Engineer: The target is the siderophore-interacting protein C-terminal domain-containing protein from Agromyces.

Target sequence: MASRMRKPDPEGPRVLLAGDAADLPAMRQRLGECDPRTAGIVFVEVLSPLQIVRLDGPAGVAVHWLFRERRRGPIALRGEVLVGAVDAWLDEWMRADGGTRIEIWLGARTSSIVNAYARDLEHELAATS

Starting minibinder sequence: EPSIWPFEEQVRRFRSLVEKNVRTVAASARNGELTPDLIRNHVLNLEEIIQKARRLEEEARRR

Modelled complex:
Amino acid sequence: MASRMRKPDPEGPRVLLAGDAADLPAMRQRLGECDPRTAGIVFVEVLSPLQIVRLDGPAGVAVHWLFRERRRGPIALRGEVLVGAVDAWLDEWMRADGGTRIEIWLGARTSSIVNAYARDLEHELAATS
Amino acid sequence: EPSIWPFEEQVRRFRSLVEKNVRTVAASARNGELTPDLIRNHVLNLEEIIQKARRLEEEARRR
Repeated sequence: MASRMRKPDPEGPRVLLAGDAADLPAMRQRLGECDPRTAGIVFVEVLSPLQIVRLDGPAGVAVHWLFRERRRGPIALRGEVLVGAVDAWLDEWMRADGGTRIEIWLGARTSSIVNAYARDLEHELAATS
Repeated sequence: EPSIWPFEEQVRRFRSLVEKNVRTVAASARNGELTPDLIRNHVLNLEEIIQKARRLEEEARRR
């Protein structure tokens, strides 16, 4: 019975933007074009906290900076942290609200890890549409 | 875009980043394989470090 109830109808669109430092201009432009009621998440994978900059967007869109630099151990491969975060977030989204539509933009396409994930994700979404 | 950190903090974090990059390269050598893809990843990391160093230089001149 409770599993049939949907989240209250959101006032605006839902988005997931994910990219690296090279994608910041594109992501900034996309956030500037969003309806003010937009809700969702941005993942920005960068090498270091040194690369954090102001990234304005709708109040309902949270920005999460992801770092390949670790306290211990080697620097993560390009796209490794980003894909992990996107996959974990989409898994949680599907579990909590599998019926709500979400607009996904995934950059960082110079990374072979990201490209492989993007192909798998696009195939999965096409099979379930 | 301006950094969110004060200049002294940027310098400290830059030193830490350079040190970690050296450790990352050393770990690749220990694993015994320096594939073209891994070497490319190291090159790209160095390019990001150089870009940050240039921005630090510019900020230092304005102080």

Analyst: All structures and binding outcomes here are computed predictions, not laboratory measurements.

Engineer: The first design changes the binder with R13→V and F14→I. Is that a gain, a loss or neutral for binding?

Analyst: A large predicted loss. In the starting design, both residues sit on helix 1 and rest against target L50. The variant has no reliable bound pose, perhaps because shorter, branched side chains cover that leucine poorly. The starting design remains our template.

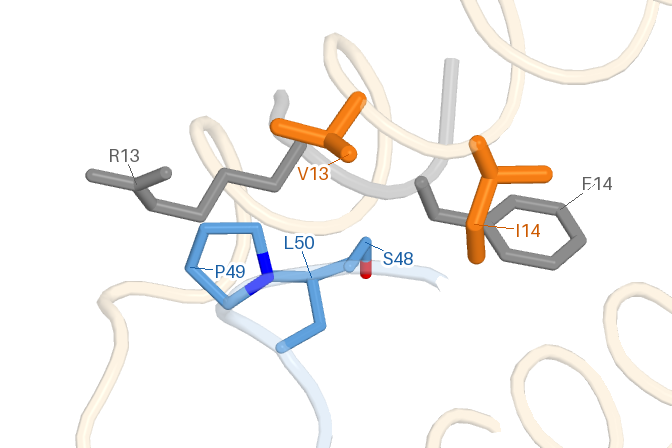
Binder changes R13→V and F14→I beside target S48, P49 and L50, with old side chains gray, new ones orange and target residues blue. The close-ups each come from a single predicted structure, whose polar contacts are dashed; the text follows the consensus of the predictions, so the two can differ.

Engineer: Is the design with E1→N and R13→Y worse at binding than the template?

Analyst: Yes, it is predicted to be far worse. Binder E1, in the opening loop, touches target V53, while R13 meets target L50. With both replaced, the binder cannot be placed confidently, so the contacts do not show which change is responsible.

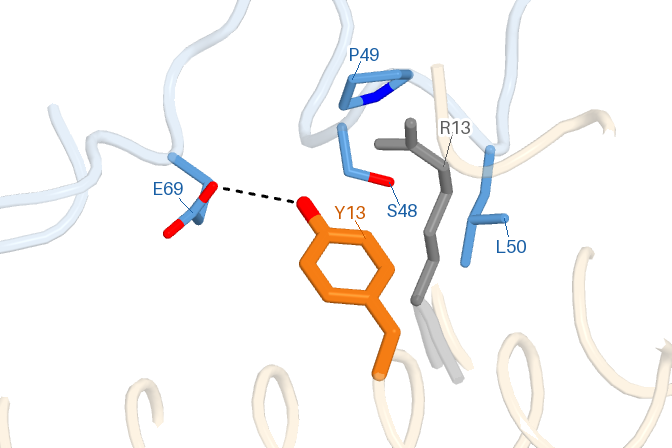
Binder change R13→Y with target S48, P49, L50 and E69.

Engineer: Do W5→F and D37→E impair binding?

Analyst: No, they improve predicted binding, and this becomes the template. In the binder's loop, W5 touches target P49 and hydrogen-bonds to its backbone. F5 gives up that bond but contacts both P49 and L50, suggesting that a smaller ring suits this nonpolar patch. Binder position 37, on helix 2, has no steady contact either way, though its contribution cannot be excluded.

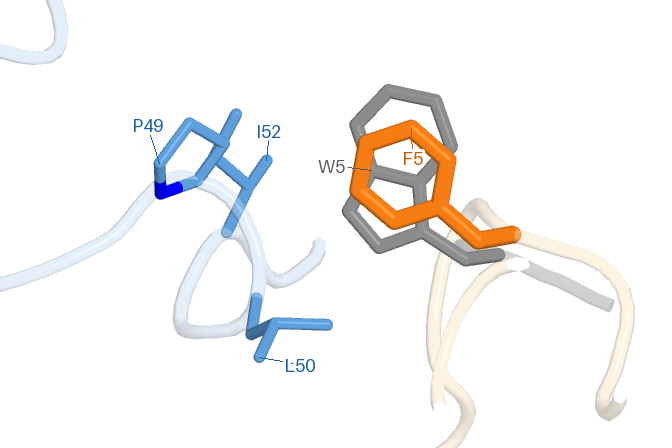
Binder change W5→F with target P49, L50 and I52.

Engineer: How would you label Q10→S with R40→L: gain, loss or neutral?

Analyst: Neutral in the prediction, so the template stays. On helix 1, binder Q10 lies against target L50, which the shorter serine only grazes. On helix 2, leucine loses R40's faint contact with target T110. Neither original contact appears essential.

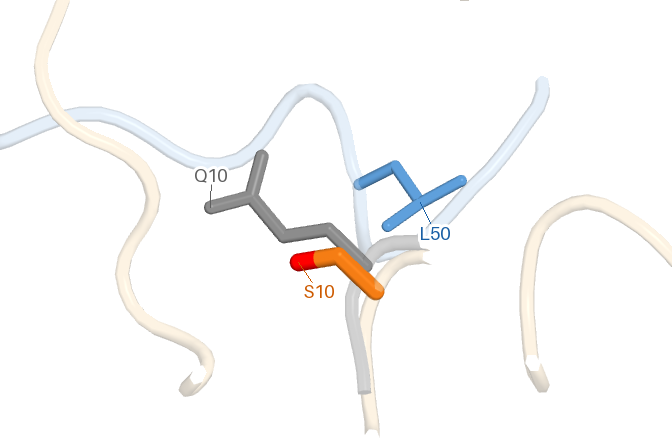
Binder change Q10→S with target L50.

Engineer: Does the design with Q10→L and N41→R bind worse than the template?

Analyst: Yes, far worse, as modelled. Binder Q10 contacts target L50, and N41, on helix 2, hydrogen-bonds to the backbone of target R78. Arginine may be too long for that bond and adds positive charge near R78, but there is no dependable pose to confirm this.

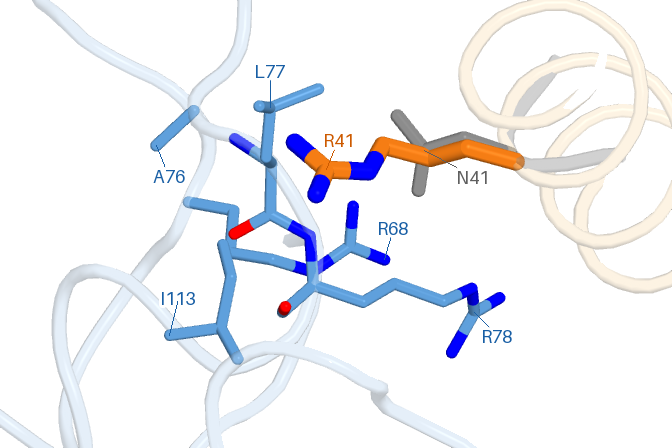
Binder change N41→R, laid onto the earlier design's pose, with target R68, L77 and R78.

Engineer: Is binding impaired by Q10→W and N45→Y?

Analyst: Yes, predicted binding falls sharply. Large rings replace the binder's Q10, beside target L50, and its helix 2 residue N45, which hydrogen-bonds to target R68. No convincing complex emerges, and crowding at either site is a plausible cause.

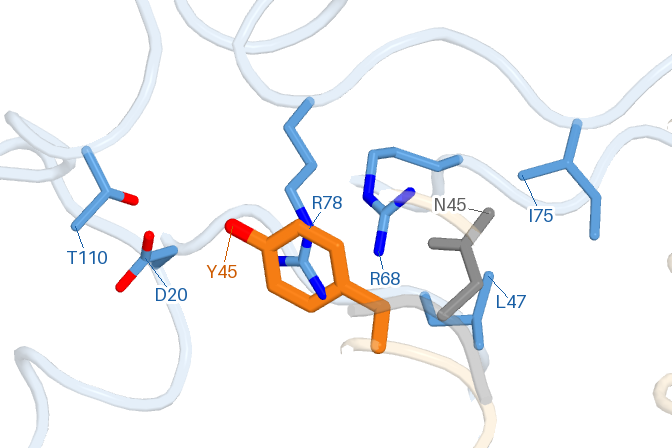
Binder change N45→Y, laid onto the earlier design's pose, with target L47, R68 and R78.

Engineer: Gain, loss or neutral for E1→W with L44→G?

Analyst: Neutral by prediction, and neither is kept. Binder W1 trades E1's salt bridge with target R28 for packing against it, and still touches target V53. On helix 2, G44 loses leucine's packing against target R78 but retains a backbone hydrogen bond to it, which may explain the tolerance.

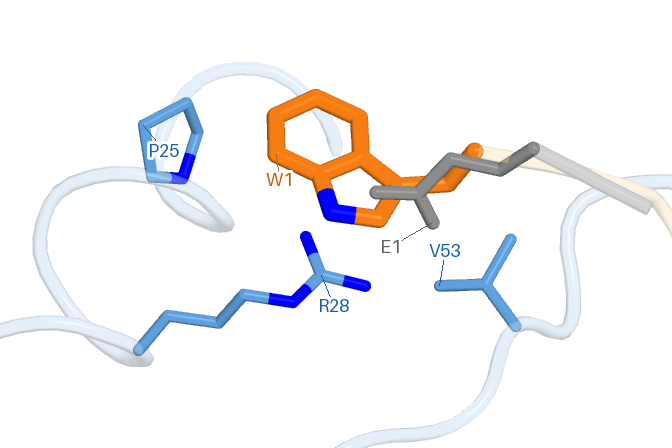
Binder change E1→W with target P25, R28 and V53.

Engineer: Is I4→L with Q10→Y worse than the template?

Analyst: Yes, it is expected to bind far less well. In the template, loop residue I4 touches target I52 and Q10 touches target L50, whereas the variant's placement is uncertain. Leucine, tryptophan and tyrosine at binder position 10 all accompany large losses, suggesting that hydrophobic bulk fits poorly, although each comes with another change.

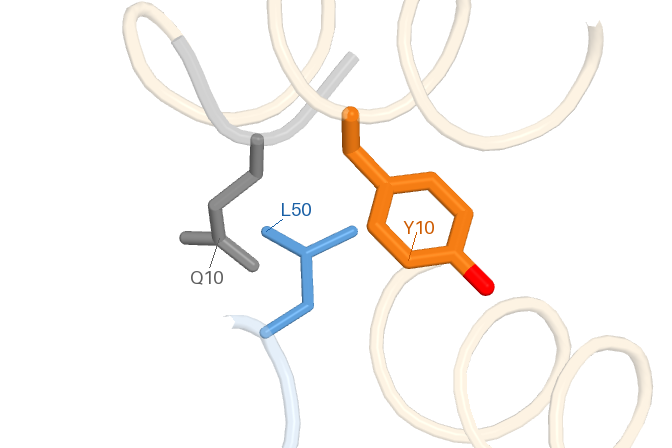
Binder change Q10→Y with target L50.

Engineer: Do N45→T and K52→Y weaken binding?

Analyst: No, computed binding improves, and both enter the template. Binder T45 keeps the hydrogen bond to target R68 and adds contact with target L47. Further along helix 2, Y52 meets target L50 as lysine does, perhaps with a broader nonpolar face. Binder K20 and N21 gain contact with target I75, while L17 loses target S48. Neither change can take the credit alone.

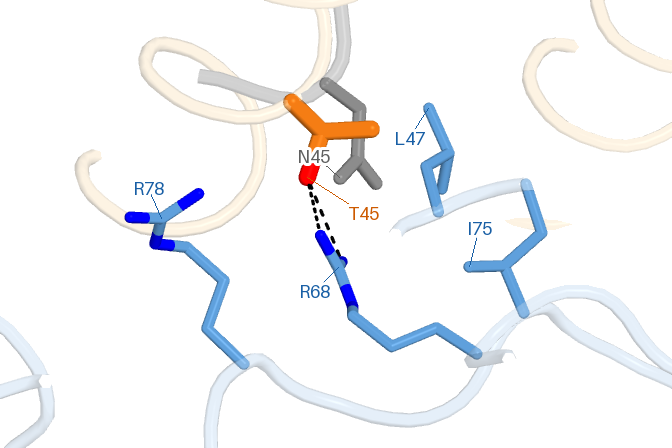
Binder change N45→T with target L47, R68, I75 and R78.

Engineer: Would you call E37→H with N41→W a gain, a loss or neutral?

Analyst: A large modelled loss. In this template, binder E37 hydrogen-bonds to target S112, which histidine hardly reaches. Binder W41 still lies against target L77 and R78 but lacks asparagine's bond to the R78 backbone. Binder E48 also loses its bond to target Q51, and K20 its contact with target I75. Packing seems a poor substitute for these hydrogen bonds.

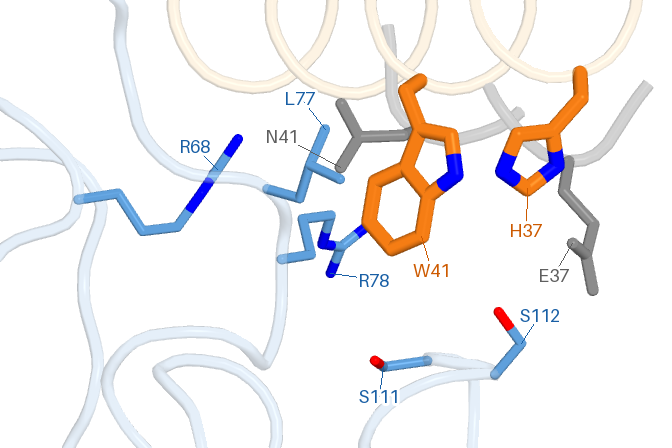
Binder changes N41→W and E37→H with target L77, R78 and S112.

Engineer: Is the design with F5→R and R13→I a worse binder?

Analyst: Yes, much worse in the prediction, with no trustworthy pose. Binder F5 covers target P49 and L50, and R13 also meets that leucine. Putting a charge in place of the ring and shortening residue 13 could each disturb this nonpolar packing.

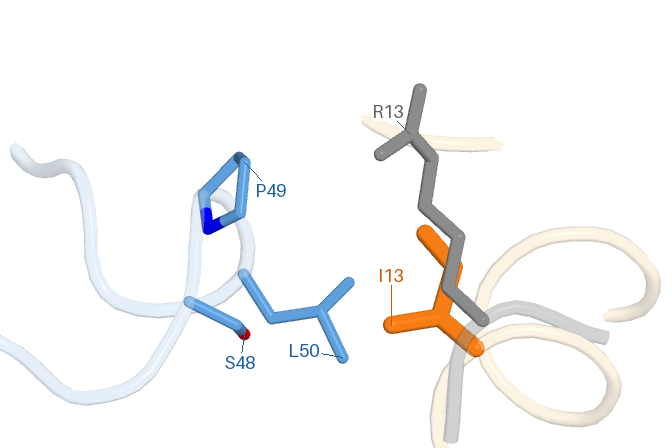
Binder change R13→I with target S48, P49 and L50.

Engineer: Does K20→R with L44→S impair binding?

Analyst: Yes, severely, according to the prediction. Binder K20, on helix 1, forms a salt bridge with target E69, touches I75 and hydrogen-bonds to the R70 backbone. Arginine keeps the charge but may not fit that geometry, and the variant has no settled pose. Serine removes the binder's L44 side chain from beside target R78, but the tolerance of glycine there makes K20→R the likelier cause.

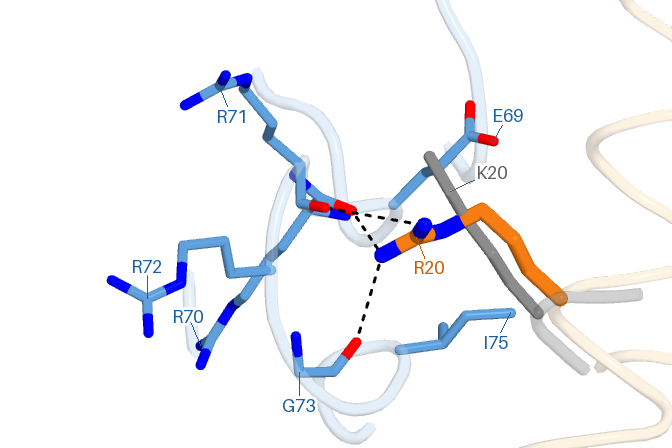
Binder change K20→R with target E69, R70 and I75.

Engineer: Which label fits L17→Y with L44→F: gain, loss or neutral?

Analyst: A large computed loss. On helix 1, binder Y17 keeps leucine's contacts with target L47 and E69 and adds hydrogen bonds to S48 and E69. Binder F44 reaches target D20 as well as R78. However, binder K20 loses its salt bridge to target E69, and binder R13 leaves target L50 to pair with E69. That rearrangement may cost more than the new bonds provide.

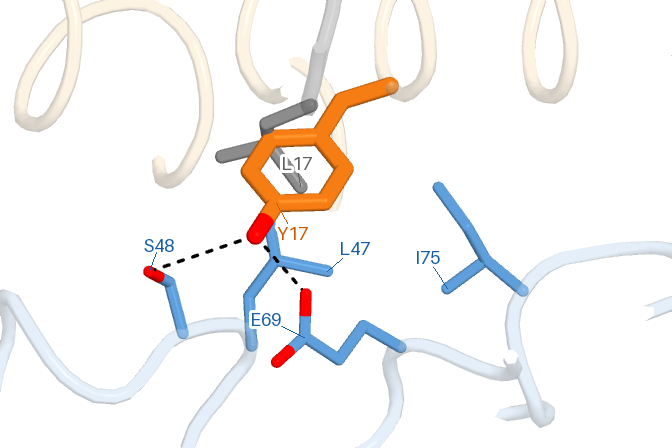
Binder change L17→Y with target L47, S48, E69 and I75.

Engineer: Is E1→W with K20→W worse at binding than the template?

Analyst: Yes, far worse by prediction, and its placement is unresolved. Binder E1 contacts target V53 and the R54 backbone here, but W1 also appears in a neutral design. Suspicion therefore falls on binder position 20, where tryptophan cannot form lysine's salt bridge with target E69.

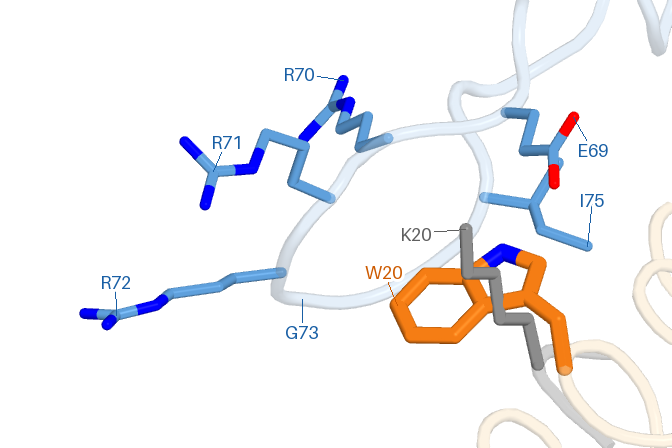
Binder change K20→W with target E69, R70 and I75.

Engineer: Do L17→N and N21→L hurt binding?

Analyst: Yes, modelled binding is weaker. Binder N17 keeps contact with target L47 but loses E69, while L21, also on helix 1, touches target I75 as asparagine does. Nearby, binder K20 stops packing against target E69 and R13 gains a salt bridge to it. A small polar residue at 17 may support this region less well, though that change is not isolated.

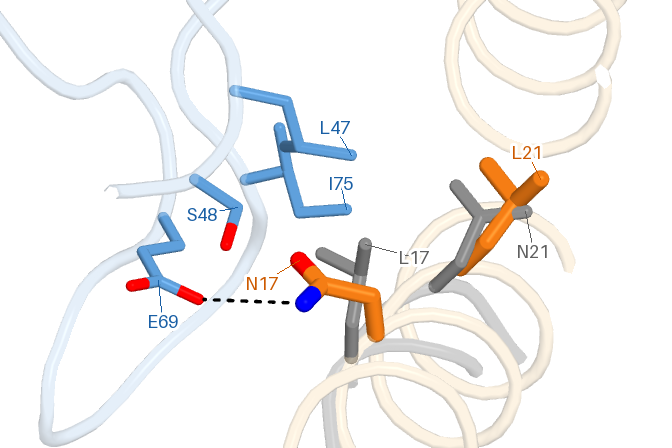
Binder changes L17→N and N21→L with target L47, S48, E69 and I75.

Engineer: Is E1→Q with Y52→F a gain, a loss or neutral?

Analyst: A predicted loss. Binder Q1 loses glutamate's contact with target V53 and its bond to the R54 backbone. Binder F52 still meets target L50 without the hydroxyl, while N21 loses target I75. A looser opening loop may contribute, but the contacts do not reveal whether the hydroxyl matters.

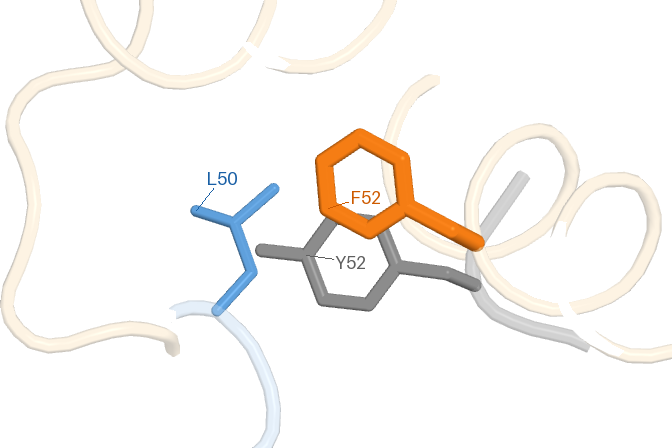
Binder change Y52→F with target L50.

Engineer: Does Q10→L with T24→V bind worse than the template?

Analyst: Yes, expected binding is far worse, with no credible pose. Binder T24, on helix 1, touches target P74 and hydrogen-bonds to the I75 backbone. Valine has a similar shape but no hydroxyl for that bond. Binder L10, replacing the glutamine beside target L50, also appears in an earlier large loss, so either change could be responsible.

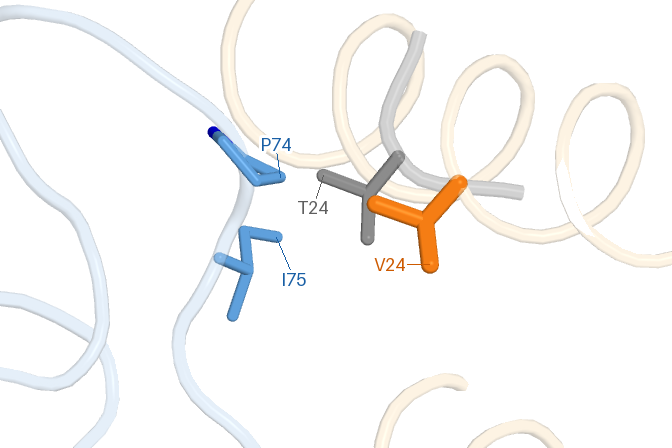
Binder change T24→V with target P74 and I75.

Engineer: Do N21→F and T45→N impair binding?

Analyst: No, predicted binding improves, and both are kept. Binder F21 retains the contact with target I75, where a ring may pack better than an amide. The restored binder N45 keeps threonine's contacts with target L47 and R68 and adds packing and a hydrogen bond to R78. Binder L17 regains target S48, while N41 loses target L77. The two changes' effects cannot be separated.

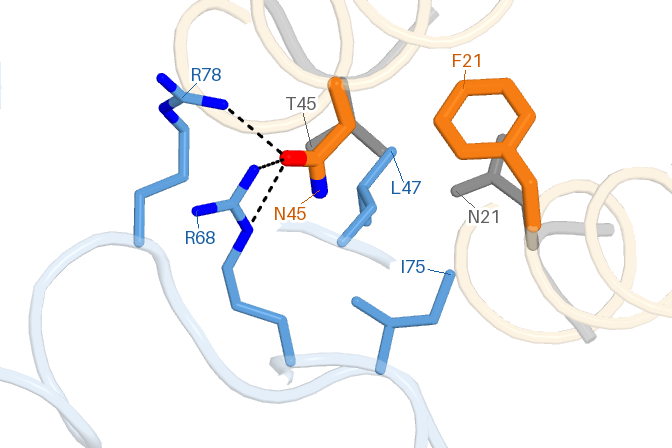
Binder changes T45→N and N21→F with target L47, R68, I75 and R78.

Engineer: Which design is best overall?

Analyst: That last one, which is predicted to bind far better than the start and has a confidently modelled interface. It carries W5→F, N21→F, D37→E and K52→Y.

Final sequence: EPSIFPFEEQVRRFRSLVEKFVRTVAASARNGELTPELIRNHVLNLEEIIQYARRLEEEARRR

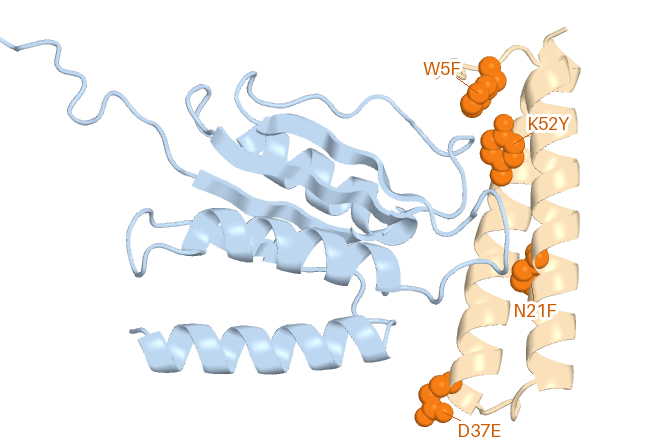
The whole final complex, with the target pale blue, the binder pale orange and side chains that differ from the start as orange spheres.

Engineer: What does this target want from a binder?

Analyst: The predictions favor nonpolar cover for its loops. Binder F5, Q10, R13 and Y52 gather around target L50, binder F21 meets target I75, and binder I49 meets target L47.

They also favor closely fitted polar side chains. Binder K20 pairs with target E69, and the hydroxyl of T24 suits the target's I75 backbone. On helix 2, the small amides N41 and N45 and the acidic E48 engage the target's R68 and R78 region.

Since the changes come in pairs, lessons about single positions are inferences. The predictions argue against hydrophobic bulk at binder position 10, large residues at 41 or 45, a positive charge at 5, and replacing R13, L17, K20 or T24. They favor added packing that leaves the main salt bridges and hydrogen bonds in place.